# A minibinder against the exposed strand of LptA

## The target surface

The surface covered here is a strand edge on the target, running from S19 to N32, with a greasy patch beside it. Lysines K21, K27 and K28 alternate with hydrophobic residues such as L22, I24 and F29. V37, F40, V60 and M62 form the patch, and D33, K65, K70 and R71 add charge around it. The target is LptA, the periplasmic component of the lipooligosaccharide transport system, from Campylobacterales; the sequence shown may be one domain of it.

Every structure and every outcome below is a computed prediction, and nothing here has been measured.

Target sequence: MKKLFILLFFTASILMATSNKLIIDAKKFEGNDGKGVSIFTGDVKLRKQQDKLDSDRLEVYMSKKNANQKRVPLRYVAIGNVTFTIISQNNKQYEGKGNKVIYYPQEDRYVIIGNGFIKEKVEDRKVYGDKIFIDQKTGEAKVNGTDNKPVRFIINLEDNKKDNGTKK

The binder is a 78-residue minibinder. Its first strand, roughly residues 9 to 16, lies along the target's strand edge and pairs with it through the backbone. A helix near the C-terminus reaches F29 and D33, and a short tail, from residue 74 on, lies by the greasy patch.

Starting design: NDDDDEEERVRVEIEQKGDKVKIKVKVTVKTDDKKTEGTVEIEEDKNGDAKVHLSGNGPALVKLVLIIYFFVRFFLPQ

Here is the predicted structure of the unmutated complex.
Amino acid sequence: MKKLFILLFFTASILMATSNKLIIDAKKFEGNDGKGVSIFTGDVKLRKQQDKLDSDRLEVYMSKKNANQKRVPLRYVAIGNVTFTIISQNNKQYEGKGNKVIYYPQEDRYVIIGNGFIKEKVEDRKVYGDKIFIDQKTGEAKVNGTDNKPVRFIINLEDNKKDNGTKK
Amino acid sequence: NDDDDEEERVRVEIEQKGDKVKIKVKVTVKTDDKKTEGTVEIEEDKNGDAKVHLSGNGPALVKLVLIIYFFVRFFLPQ
């Protein structure tokens, strides 16, 4: 009856909100207007206020071009040695890693793929998994492991009052 | 020889305040003894008009031309 692993991670939300200034540094840039994709490669560093992401590659996919409508981002795909830091509402700080990270801004949904790791820094809560899914709209999270690397949760328990170390 | 050993860097800044979008792209090309730089700023107001300010020289400026064309089409309606 413990369905709480979902709640451990869901005050963190944003990799790329539409706040005020987004900065992307890279060695190379390539754009394809027909496919609606911008590709950054080589020591990619994405910064937005205090949020940070580093990767080998970043792809930004935009909606189709219409004469009377501005394009909107559909997903951000960071690939290769991805690390990130996010400061969420309530001043919680999250740090994470993975081989690939995908953010879907319209759905406010995150996917960490390959050697996934997230840590909430203030309370030192850690999750390891091969895939980590985070749905900010519902507050749900799902973590998958592999046969050789099971899911691992590490939390810091305060013991000034401990009712219920109940596990069965 | 490594006289052709160039390092490129690209920085893209996208800023939105209300209805205005400002895009700044900076390209830096560095060799052992020389650094060239190109910068473009593109600002859109609510009327859809675009102001473009371009500066720079050498290889960095050449690379900016394609980036400017893409960014104007990618982020602004036609």

## The helix beside F29 and D33

The first step makes the edit R73E, on the C-terminal helix. Computed binding stays level, and the starting design remains the best design so far. R73 forms a salt bridge with the target's D33. E73 places a like charge near D33 but forms a salt bridge with the target's K65 instead, while the binder's F70 loses its contact with N32. The new attraction to K65 probably offsets the lost one, since this corner of the target offers both charges.

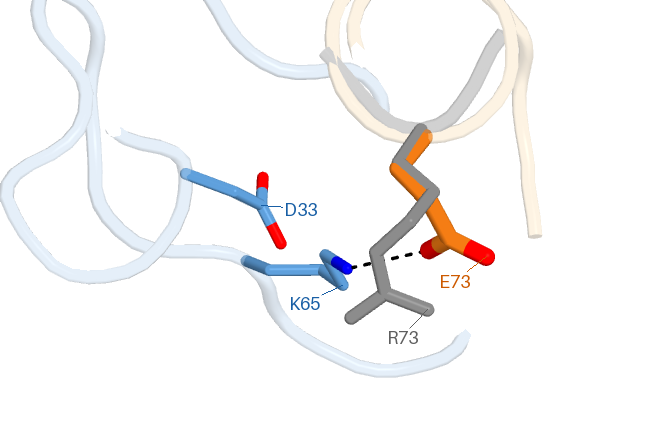
Close-up of R73E, with the old side chain in gray, the new one in orange and the target's D33 and K65 in blue. Here and below, any dashes link polar atoms that lie close in one sampled model; the text counts only contacts that most of the models share.

Two residues back on the same helix, the next edit is F71L. The modelled interface neither improves nor deteriorates, so the edit is not kept. F71 rests against the target's F29, one aromatic ring near another. L71 is smaller, has no ring, and makes no lasting contact with the target. The loss appears to cost little, perhaps because I67 and F70 also touch F29 in this design.

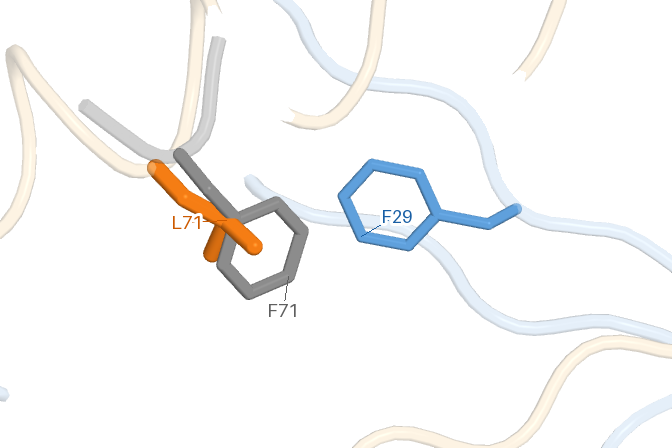
Close-up of F71L, with the target's F29.

## The pairing strand and the start of the tail

E13 sits mid-strand, with its side chain over the target's K21 and I23. The edit is E13D, and computed binding goes down, so E13 stays. The glutamate lies against both residues and forms a salt bridge with K21. Aspartate keeps the charge, the salt bridge and the contact with K21, but no longer touches I23. Its side chain is one carbon shorter, so lost reach is the likely reason.

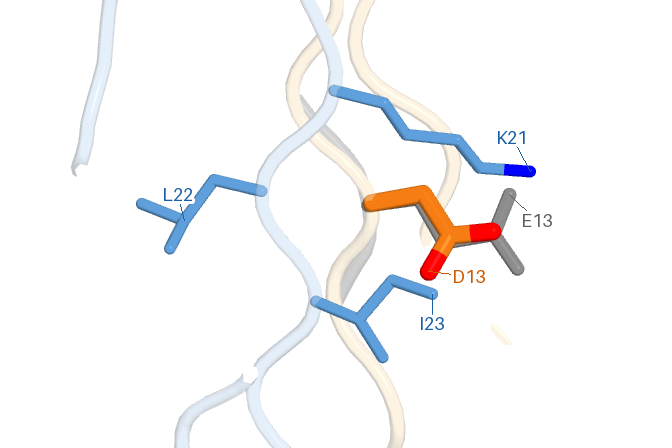
Close-up of E13D, with the target's K21, L22 and I23.

At the outer end of the strand the edit is E8D, which leaves computed binding about where it was; the best design so far does not change. E8 only grazes the target's A26, K27 and K28, and D8 grazes A26 and K27. The negative charge near the lysines survives, and there was little contact to lose, which probably explains the small effect.

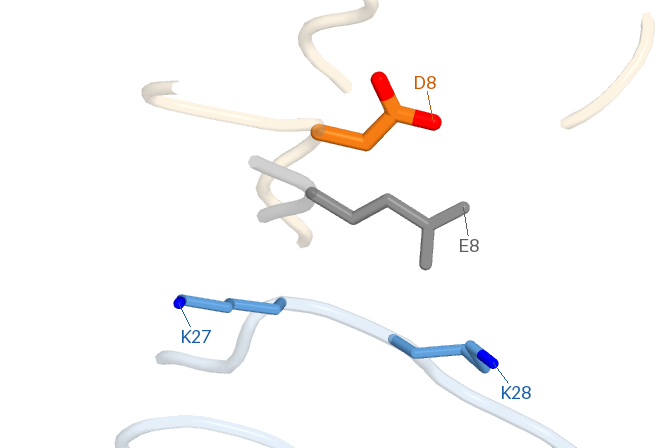
Close-up of E8D, with the target's K27 and K28.

The next step moves to the first residue of the tail, with the edit F74H. No clear change in predicted binding follows, and F74 is retained. The phenylalanine touches the target's G36, V37, M62 and R71. Histidine keeps only G36 and R71, but adds hydrogen bonds to R71 from both its backbone and its side chain. Elsewhere, the binder's E15 loses its contact with K21. A plausible reading is that the polar gains make up for the lost greasy contacts.

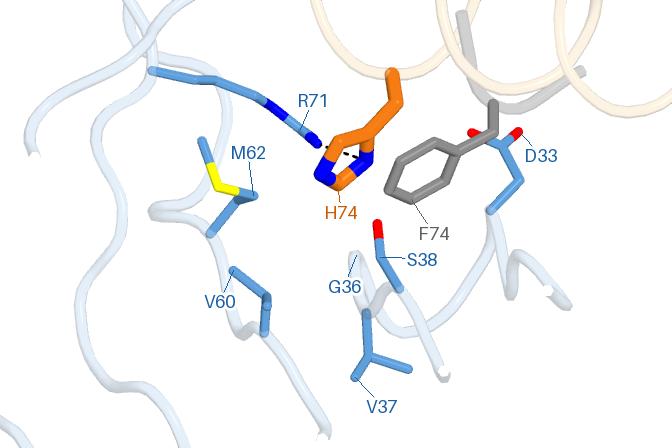
Close-up of F74H, with the target's D33, G36, V37, S38, V60, M62 and R71.

Back on the strand, E15 lies against the target's K21, and the edit is E15T. The modelled interface holds steady without improving, so the glutamate remains. Threonine gives up the negative charge and much of the length, and makes only slight contact with N20 and K21. Charge at this position therefore seems dispensable in the prediction. Threonine is also at home in a strand, so the pairing beneath it need not suffer.

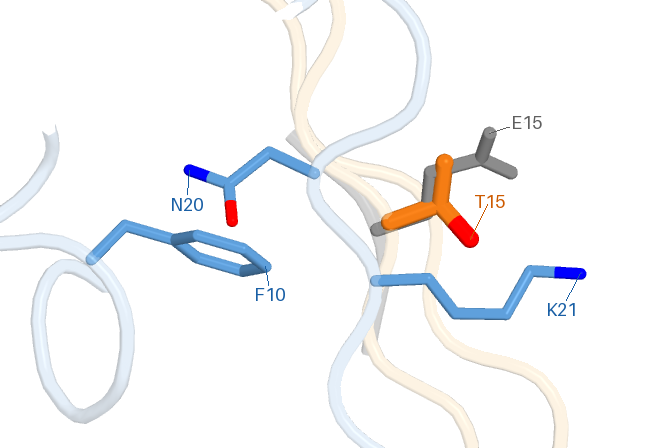
Close-up of E15T, with the old binder laid onto the new pose and the target's F10, N20 and K21.

Position 13 returns with the opposite charge, in the edit E13R. The modelled interface deteriorates, and the edit is dropped. Where E13 had its salt bridge with K21 and its contact with I23, the model of R13 does not settle into a reliable placement, so its contacts cannot be read. Arginine brings a positive charge towards the target's lysine, and repulsion between the two is the likely problem.

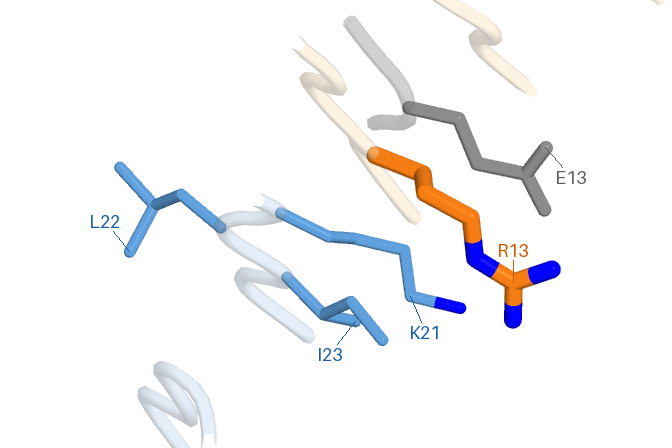
Close-up of E13R, with the target's K21, L22 and I23.

Position 15 also comes up again, now with the edit E15P. Computed binding falls a long way, and E15 stays. The contact between E15 and K21 cannot be compared with a new one, because the binder's placement is no longer dependable. Threonine has already shown that losing the glutamate side chain is tolerated, so the harm more likely comes from the backbone. Proline has no backbone N-H to donate and restricts the chain, which suits a strand poorly.

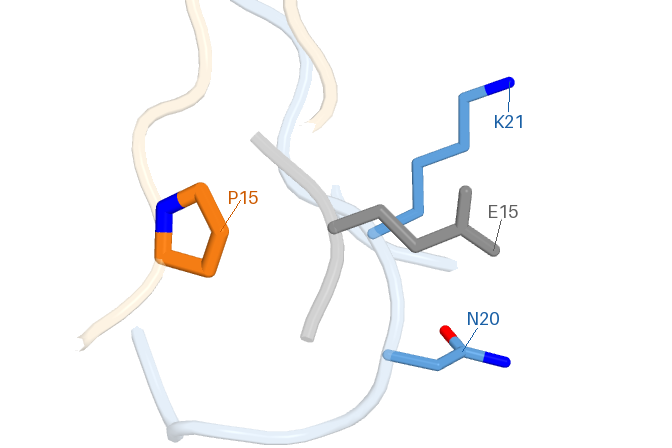
Close-up of E15P, with the variant laid onto the earlier design's pose and the target's N20 and K21.

A third edit at position 13 is E13V, which removes the charge altogether. Predicted binding is essentially unchanged, and the best design so far keeps its glutamate. V13 gives up the salt bridge but still touches both K21 and I23; in the tail, F75 gains a contact with the target's F5. Read with the other two variants, this suggests that the contact with I23 matters more than the salt bridge: aspartate kept the salt bridge, lost I23 and did worse.

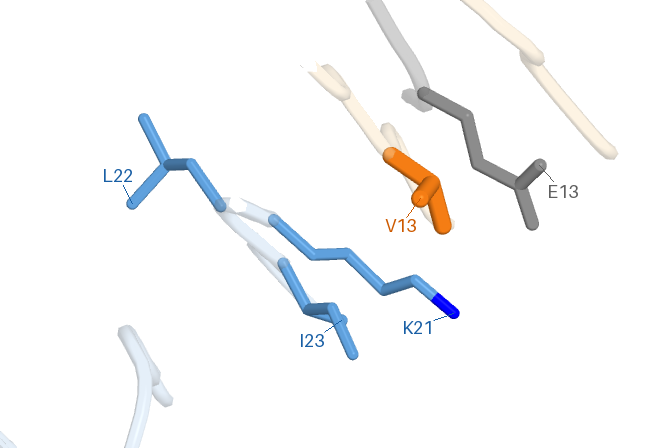
Close-up of E13V, with the target's K21, L22 and I23.

I14 pairs with the target's L22 through the backbone, and the edit is I14V. Computed binding barely moves, so isoleucine is kept. The backbone hydrogen bonds with L22 are present before and after. Valine is one carbon smaller but just as greasy and equally suited to a strand, which is probably why the exchange is so quiet.

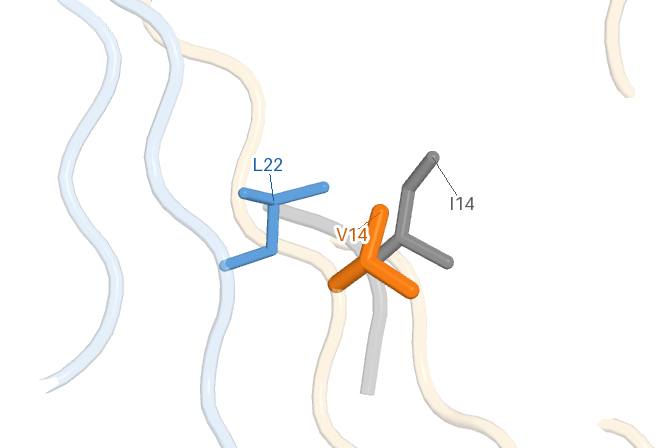
Close-up of I14V, with the target's L22.

At the start of the pairing strand, the edit is R9N. There is again no real difference in computed binding, and the edit is not carried forward. R9 lies along the target's K27 and forms a salt bridge with D43. Asparagine is shorter and uncharged; it loses the salt bridge and only brushes A26 and K27. The whole pose shifts as well, so the contacts at this one position cannot fully account for the result, but the salt bridge with D43 does not look essential.

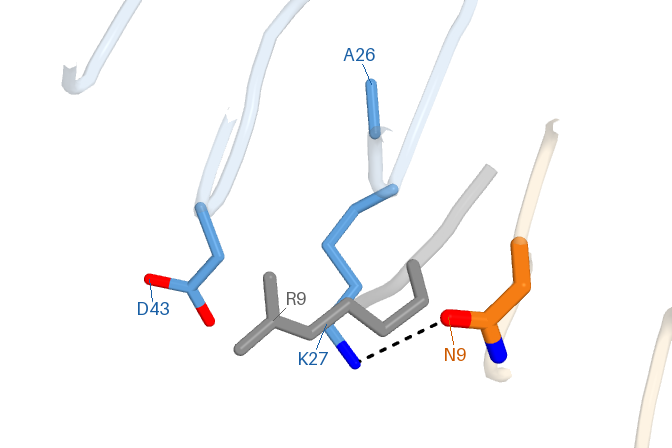
Close-up of R9N, with the target's A26, K27 and D43.

## Where the helix meets the tail

F74 is edited again, this time to aspartate: F74D. The modelled interface improves, and the design carrying F74D becomes the best design so far. The phenylalanine's contacts with G36, V37 and M62 disappear, and D74 touches only R71. The pose shifts around it. I14 now reaches L22, I68 meets F29 and F71 meets G31, while I67 and F70 lose F29 and F70 also loses G31. A negative charge near K70 and R71 is a reasonable fit, but the rearranged helix may contribute as much.

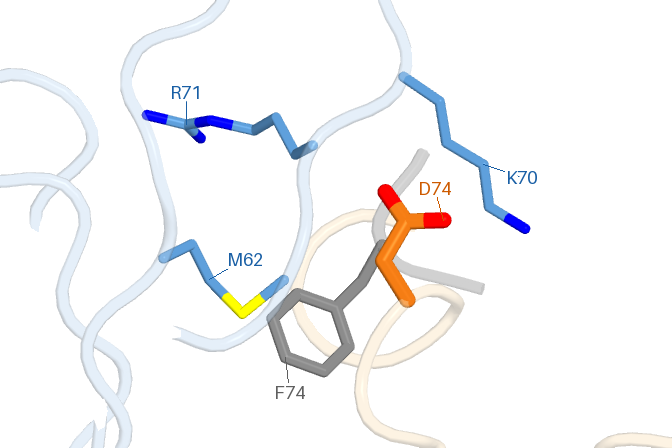
Close-up of F74D, with the old binder laid onto the new pose and the target's M62, K70 and R71.

From this design, the next edit is I68F, on the helix. Computed binding drops, and I68 stays. In the new pose I68 lies against the target's F29; F68 makes no lasting contact there. The pose moves again: I67 takes up F29 and D74 gains a salt bridge with R71, but V10 loses K28 and F71 loses both G31 and D33. The larger ring probably fits less well in the space isoleucine fills, and the added salt bridge does not rescue the prediction.

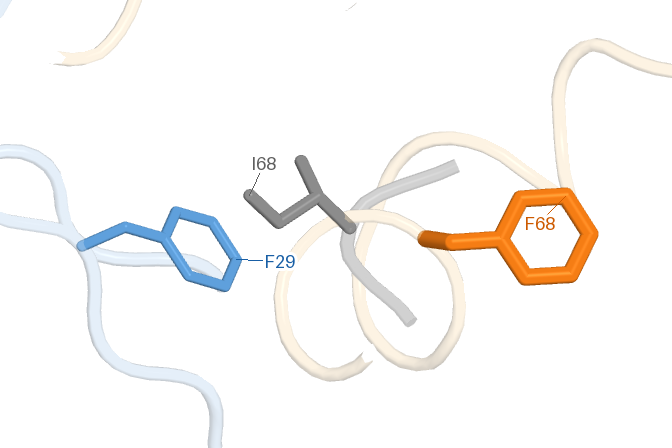
Close-up of I68F, with the target's F29.

The helix is edited once more, with F70Y made on the design that carries F74D. Computed binding goes up, and F70Y is carried forward with F74D. F70 has no lasting contact with the target in this pose. Y70 lies against D33 and forms hydrogen bonds to D33 and K65. The tail's L76 also gains N20. On the strand, R11 loses I23 and E13 loses K21, salt bridge included. The tyrosine's hydroxyl gives the ring a polar group to offer this charged corner, which likely outweighs those losses.

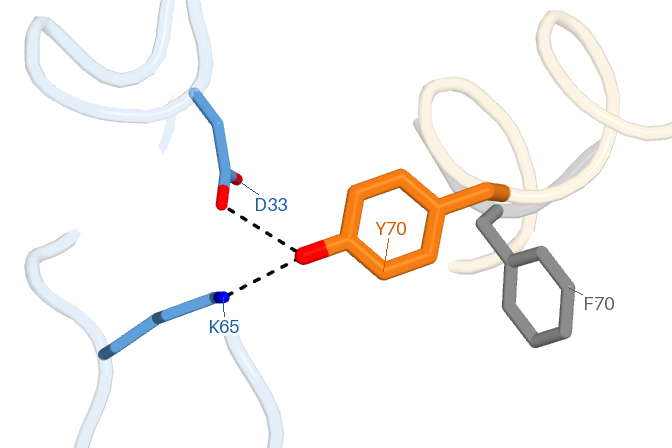
Close-up of F70Y, with the target's D33 and K65.

## The loop before the helix

G58 lies in a loop ahead of the C-terminal helix, and the edit is G58S. The modelled interface improves again, so G58S joins F74D and F70Y in the best design so far. Neither glycine nor serine makes a lasting contact with the target, so the contacts do not explain the gain. Serine is less flexible than glycine, and a steadier loop is possible, but nothing in the contacts confirms it.

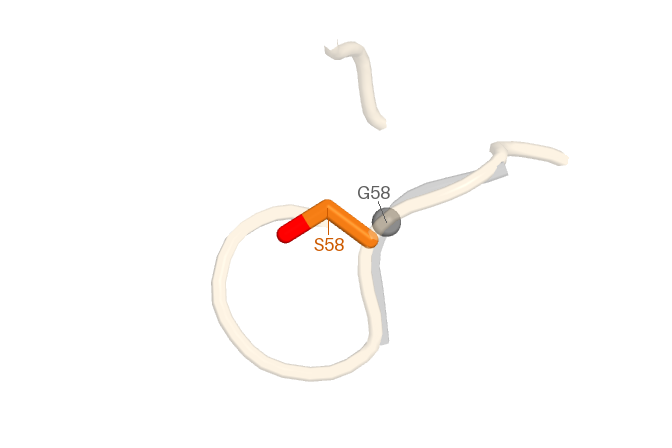
Close-up of G58S, where no target residue is close enough to be drawn.

## The final design

The overall best design carries F74D + F70Y + G58S, and its computed binding is far better than that of the starting design.

Final design: NDDDDEEERVRVEIEQKGDKVKIKVKVTVKTDDKKTEGTVEIEEDKNGDAKVHLSGNSPALVKLVLIIYYFVRDFLPQ

In its confidently predicted interface, V10, V12, I14, Q16 and G18 pair with the target through the backbone. I68 and F71 cover F29, Y70 holds D33, and D74 lies against K70. F75 sits among L22, I24, F40, V60 and M62, and L76 touches N20 and L22.

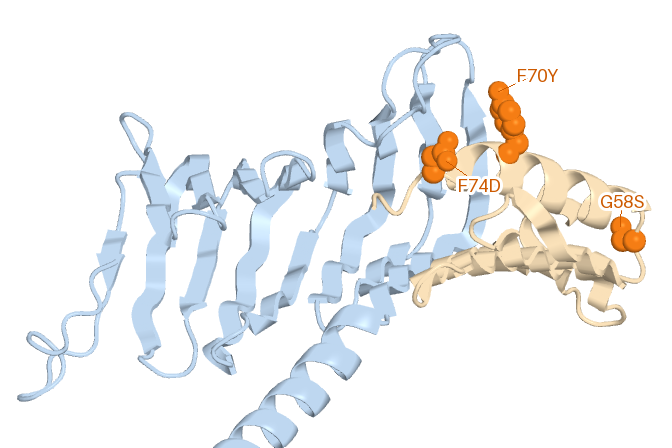
The whole final complex, with the target in pale blue, the binder in pale orange and the side chains that differ from the start as orange spheres.

## What this target wants from a binder

The predictions favor a binder strand that pairs cleanly with the target from T18 to A26. Position 14 accepts isoleucine or valine, and position 15 accepts glutamate or threonine but not proline. Position 13 needs a side chain that reaches I23: glutamate and valine serve equally, while aspartate and arginine do worse. The outer positions 8 and 9 are forgiving.

On the helix, isoleucine is favored over phenylalanine at position 68, against F29, and tyrosine over phenylalanine at position 70, beside D33 and K65. Position 73 accepts either charge. Leucine at 71 made no clear difference in the starting pose, but F71 has more contacts in the final one, where the swap was not tried. At position 74, near K70 and R71, aspartate is favored over phenylalanine, with histidine no better than phenylalanine; the shift in pose leaves the cause uncertain. F75 fills the greasy patch, though no edit tests it. Serine at 58 helps for reasons the contacts do not show.

The things to avoid are proline in the pairing strand, a positive charge facing K21, and a bulkier ring at position 68. A salt bridge is no guarantee of a gain: several here come or go with little predicted effect.